A binder for this site on the cold-shock protein from Mesorhizobium faced two kinds of chemistry side by side. Aromatic rings lay exposed on the target's β-strands, surrounded by lysines and acidic residues. Covering such rings is generally favorable, whereas stripping water from the charges beside them carries a cost.

Target sequence: MVRPQTQFATRGTVKWYSAEKGFGFIAPEGGGKDVFVHASALSRSGLSALAEGQKVLFEQGPGKKGLEVQTIRIG

Starting binder sequence: GESEVEKFVIAIFKAMADGQADNLIDYIEDPLEDFPIDELREIIEVMEKKYRYYARNSRKYRRNRKKFDKDYRRLYRIVRRILEKQ

Predicted starting complex, target first:
């Protein structure tokens, strides 16, 4: 079975992340508002941390205070 | 090199210069409550230094000055409020 491509996935670059603090920000490719990422989104994707400059593929959606990362993977 | 706190402030200032910091500032208020006092003080020091730099040297600041200053004052107030409760 071929996995369909996600229509809502966005490419981005990690601007800052702290494993100690448990959060960070991602800059979407092509511009727009930076998106908050909580460590729980990483854990759901099998990741423990991100590095500044890391390229990612992510989906954003409504969170407690606005848009935040819902799913994320390296890529 | 730059400290993790310095990198944090730099990342926010870049978003502020692009007019794209609203969502970040909304989200970081709660996590900032848990920063150590010395890191909160460092945040203030770095913010003041970076503001002076942007005010003197940045075209993005000049293009977005009203929005940048609003975001700067908002973040500054958040960090100051947290420090004063400590």

All structures and changes in binding described here were computed, and none was confirmed by measurement.

In the starting model, helices 1 and 2 of the binder lay across the target's W16, F23, F25 and F36, while the binder's D30 and E39 formed salt bridges with the target's K65 and K21, respectively. Each round introduced one mutation into the template, meaning the best binder so far.

The first round tried F35W, in the loop after binder helix 2. On this prediction, it would make binding no different. The phenylalanine had rested against the target's K21 and F23, and the larger tryptophan kept both while reaching W16. Binder Q20 also gained a backbone hydrogen bond to target D34. The extra contacts brought no clear benefit, so the template kept F35.

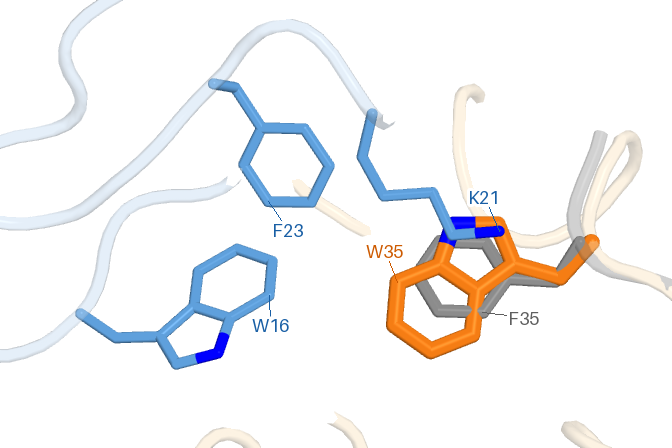
F35W with the target's W16, K21 and F23, showing the old side chain in gray, the new one in orange and target residues in blue. In every panel, a dashed line is a polar contact in that particular model; some don't hold up in repeat predictions, and the text doesn't count them.

With F8Y introduced into helix 1, predicted affinity fell sharply. F8 had touched the target's W16, F23 and F25, but tyrosine lost F25, as did the binder's A11 and I12. The backbone hydrogen bond from binder D26 to target K65 also disappeared. The added hydroxyl probably fitted poorly among these nonpolar rings and shifted the helix, and the mutation was dropped.

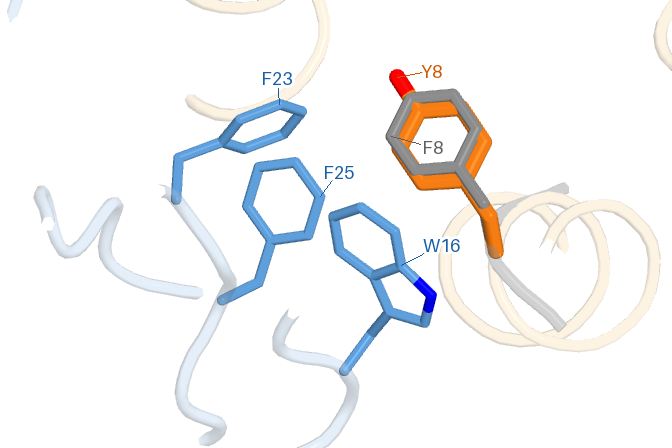
F8Y beside the target's W16, F23 and F25.

Engineered into helix 2 of the template, Y27K greatly loosened modelled binding. The tyrosine had lain against the target's F36 and K65 through E68, hydrogen bonding to E68 and to the backbone of K64, K65 and G66. Lysine kept part of this network and made a salt bridge with E68, though several contacts elsewhere were lost. A positive charge may have been unwelcome beside the target's F36 ring and loop lysines. Y27 stayed.

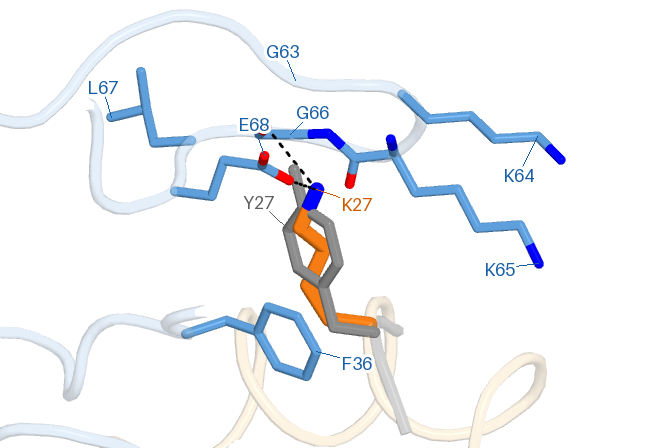
Y27K with the target's F36 and the stretch from G63 to E68.

Next came E4L, near the start of helix 1, which on this prediction would make binding much weaker. E4 had leaned on target W16, made a backbone hydrogen bond to it and hydrogen bonded to S18. The variant could not be placed reliably on the target, leaving no new contacts to explain the result, and it was discarded.

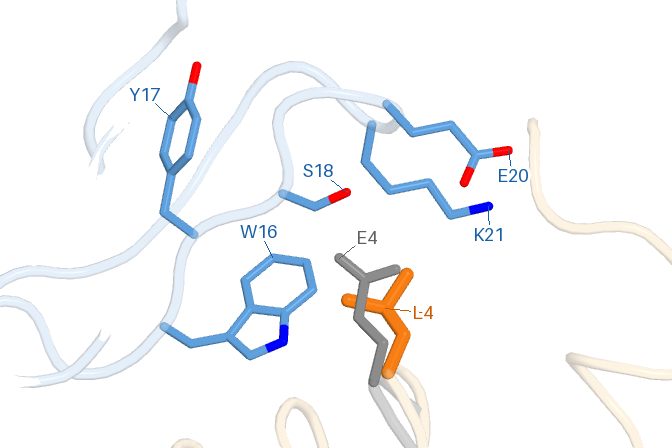
E4L laid onto the template's pose, near the target's W16, Y17, S18, E20 and K21.

With P31W in helix 2, computed affinity fell. Proline had touched only target F23, whereas tryptophan also reached G22, F36 and H38. The bulky ring may have crowded this surface, since touching more residues does not guarantee a comfortable fit. The template kept its proline.

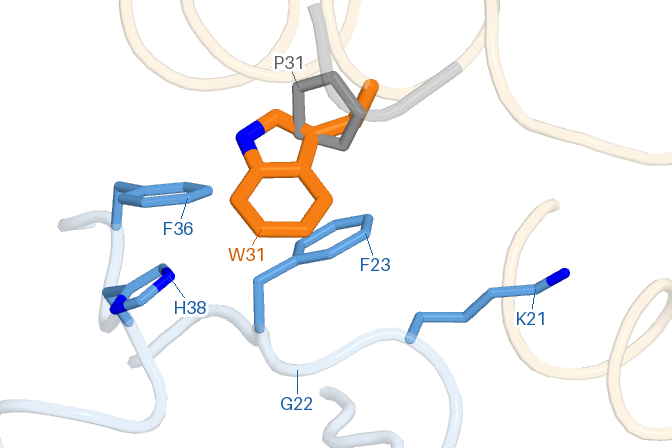
P31W among the target's K21, G22, F23, F36 and H38.

Built into the start of helix 2, Q20K tightened predicted binding. Both residues sat against the target's G32 and K33, but glutamine's hydrogen bond to the K33 backbone gave way to a bond between the backbones of binder K20 and target D34. Binder D22 also settled against target K33, while binder E4 lost its backbone bond to W16 and binder I28 lost contact with F23. The lysine made no salt bridge, so the gain may have come from a reseating of this end of the helix. Q20K entered the template.

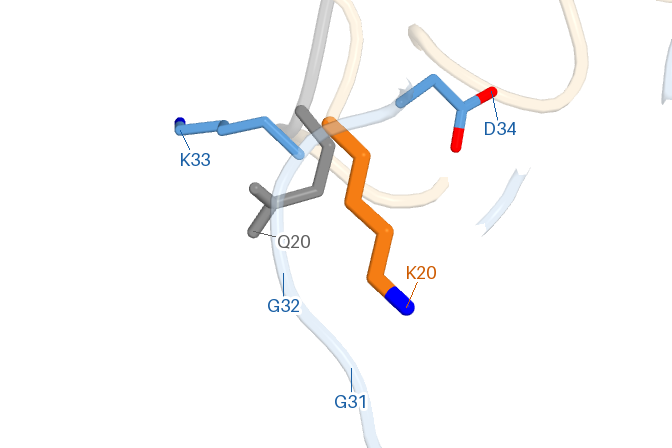
Q20K alongside the target's G31, G32, K33 and D34.

The next round tried F8M in helix 1, and by this prediction it would make binding stronger. Methionine touched the same target rings as phenylalanine, W16, F23 and F25, while binder E4 regained its packing and backbone bond with W16 and its hydrogen bond to S18. A flexible, nonpolar chain plausibly adapted to the rings better than a rigid one, letting the helix settle. F8M was carried forward with Q20K.

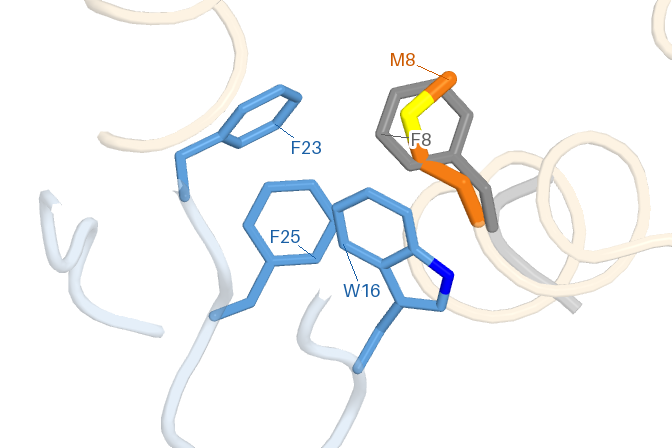
F8M beside the target's W16, F23 and F25.

With P31N introduced into helix 2, predicted affinity held steady. In this template the proline touched the target's F23 and F36, and asparagine did the same. A compact side chain seemed sufficient here, even a polar one. P31 was retained.

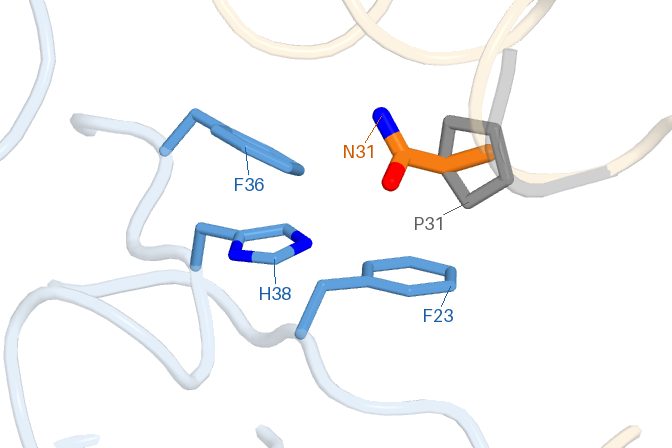
P31N near the target's F23, F36 and H38.

Engineered into helix 1, E4K preserved modelled binding. The charge reversal removed a possible repulsion from target E20 and exchanged the hydrogen bond to S18 for one to the backbone of target Y17. Packing against W16 and S18 survived, along with the backbone bond to W16. Charge apparently mattered little at this position, and the template was unchanged.

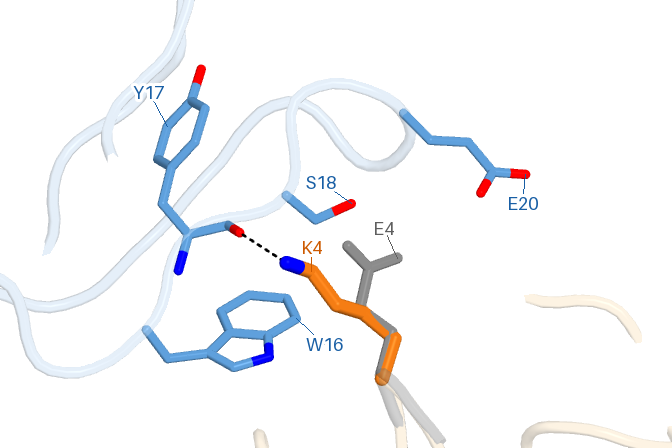
E4K with the target's W16, Y17, S18 and E20.

K7R, also in helix 1, was predicted to make binding no different. The lysine had only grazed the target's W16 and E52, whereas arginine formed a salt bridge with E52. Surface ion pairs often do little more than repay the cost of displacing water, which may have been the case here. K7 stayed.

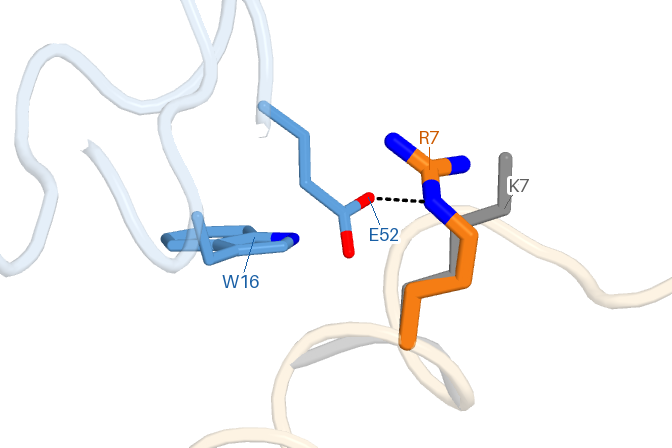
K7R near the target's W16 and E52.

With E4Q introduced, computed affinity remained about level. Glutamine lost glutamate's contacts with target S18, but hydrogen bonded to W16 and kept the backbone bond to it. Neither the negative charge nor the S18 bond seemed essential, and the mutation was not adopted.

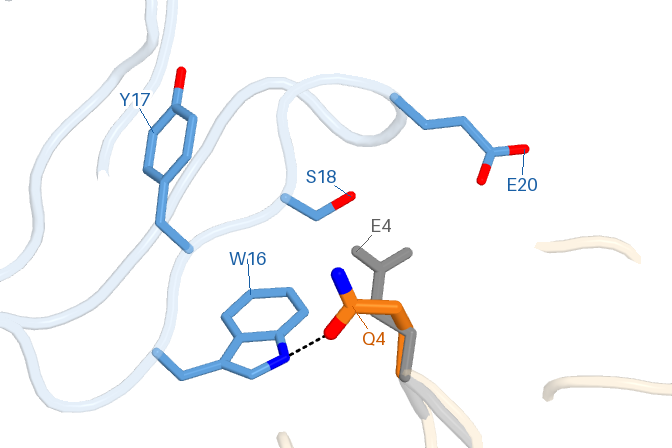
E4Q beside the target's W16, Y17, S18 and E20.

Placed in the template, E4I preserved predicted binding. Isoleucine gave up the hydrogen bond to target S18 while keeping the packing against W16 and S18 and the backbone bond to W16. Nonpolar character alone therefore could not explain the earlier result with leucine, which had been tested before Q20K and F8M were present. E4 remained.

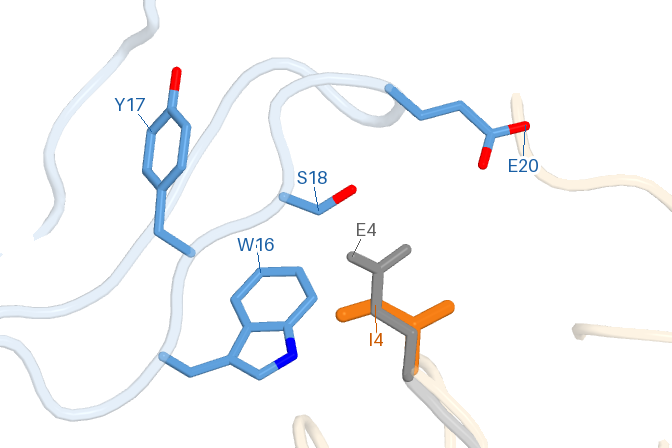
E4I with the target's W16, Y17, S18 and E20.

On the next prediction, E4N would leave binding much the same. The shorter asparagine hydrogen bonded to the target's W16 and S18 and still rested on W16. Like glutamate and each tolerated replacement, it made the backbone bond to W16, suggesting that the placement of the main chain mattered more than the side chain. The template stood.

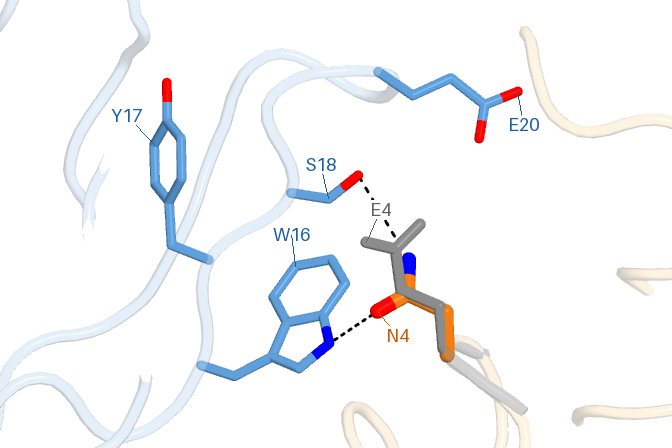
E4N near the target's W16, Y17, S18 and E20.

With M8S introduced into helix 1, modelled affinity fell steeply. Methionine had spanned the target's W16, F23 and F25, but serine reached only W16. Binder E4 lost its hold on W16 and its bond to S18, and a new bond from binder N23 to the backbone of target D34 did not compensate. Serine was probably too short and polar to cover the rings, and M8 was kept.

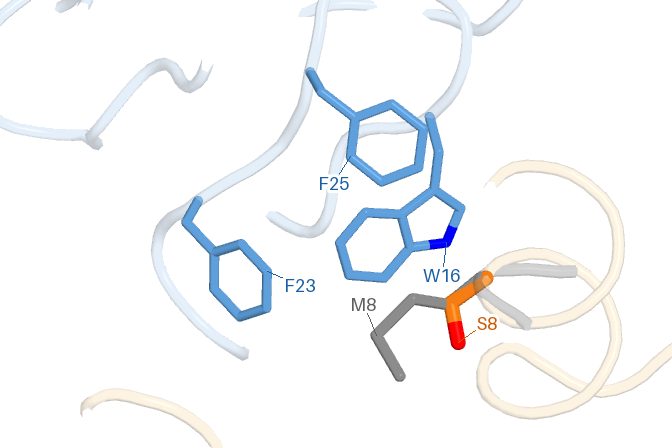
M8S beside the target's W16, F23 and F25.

Engineered into helix 2, N23I left predicted binding intact. Asparagine's hydrogen bonds to the backbone of the target's F36 and L67 were replaced by packing against K33. Elsewhere, binder A15 met target D34, binder D26 made a backbone bond to target K65, and binder K67 approached the like charge of target K33. Gains and losses may have cancelled, and N23 stayed.

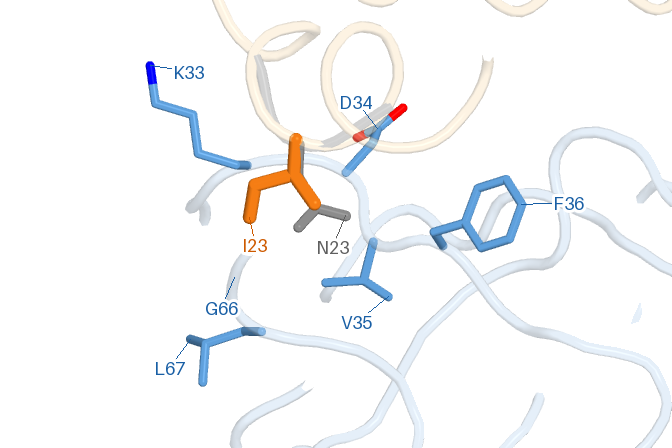
N23I with the target's K33 through F36, G66 and L67.

D22E, in helix 2, would make no real difference to binding on this prediction. Aspartate and the longer glutamate both lay against target K33 and formed a salt bridge with it, the flexible lysine presumably absorbing the change in reach. The template kept D22.

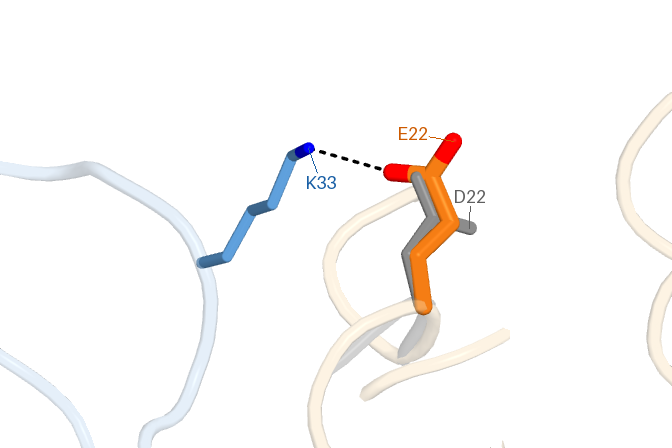
D22E next to the target's K33.

With Y27L introduced into helix 2, computed affinity held steady. Leucine still touched the target's F36, K65 and G66, but lost L67, E68 and all of tyrosine's hydrogen bonds. Binder L24 gained contact with target F36, and binder N23 moved its hydrogen bonding to the backbone of target D34. Set beside Y27K, this suggested that uncharged, hydrophobic bulk counted for more here than the hydrogen bonds. Y27 was retained.

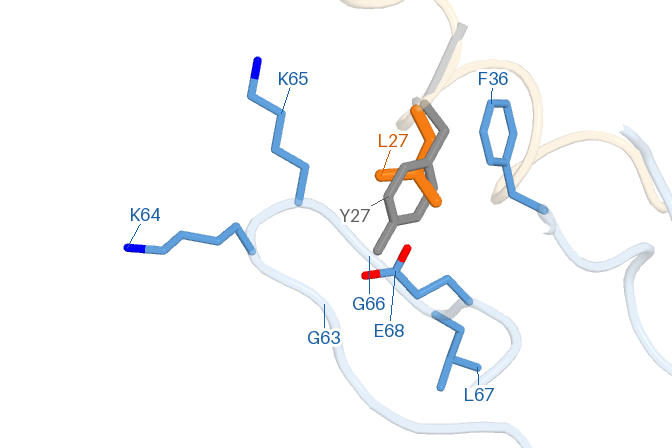
Y27L with the target's F36 and the stretch from G63 to E68.

The best design overall was Q20K/F8M, which had a confidently modelled interface and was predicted to bind far better than the starting binder.

Final binder sequence: GESEVEKMVIAIFKAMADGKADNLIDYIEDPLEDFPIDELREIIEVMEKKYRYYARNSRKYRRNRKKFDKDYRRLYRIVRRILEKQ

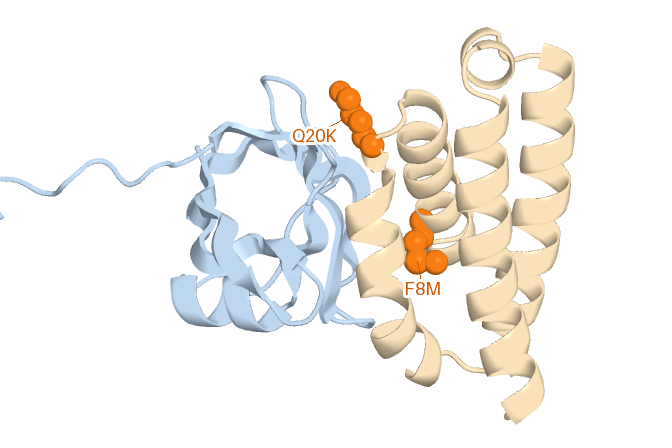
The final complex, with the target in pale blue, the binder in pale orange and the Q20K/F8M side chains as orange spheres.

The predictions favored, above all, a well-fitted nonpolar cover for the target's aromatic rings. Binder position 8 needed to span the target's W16, F23 and F25, which methionine did best, followed by phenylalanine. Position 27 called for a hydrophobic residue, tyrosine or leucine, against target F36 and the neighboring K65 and G66. The binder's A11, I12, L24 and I28 completed the cover but were never varied, while position 31 suited a compact residue and position 35 accepted either aromatic tried.

Around that core, the models preferred lysine to glutamine at binder position 20, with its backbone paired to target D34. Salt bridges to the target's lysines lined the rim, though adding an ion pair at position 7 or removing a like charge at position 4 brought no predicted gain. Position 4 tolerated varied side chains wherever its backbone bond to target W16 survived. The predictions argued against a hydroxyl-bearing residue at position 8, lysine at 27, tryptophan at 31 and, at least in the starting binder, leucine at 4.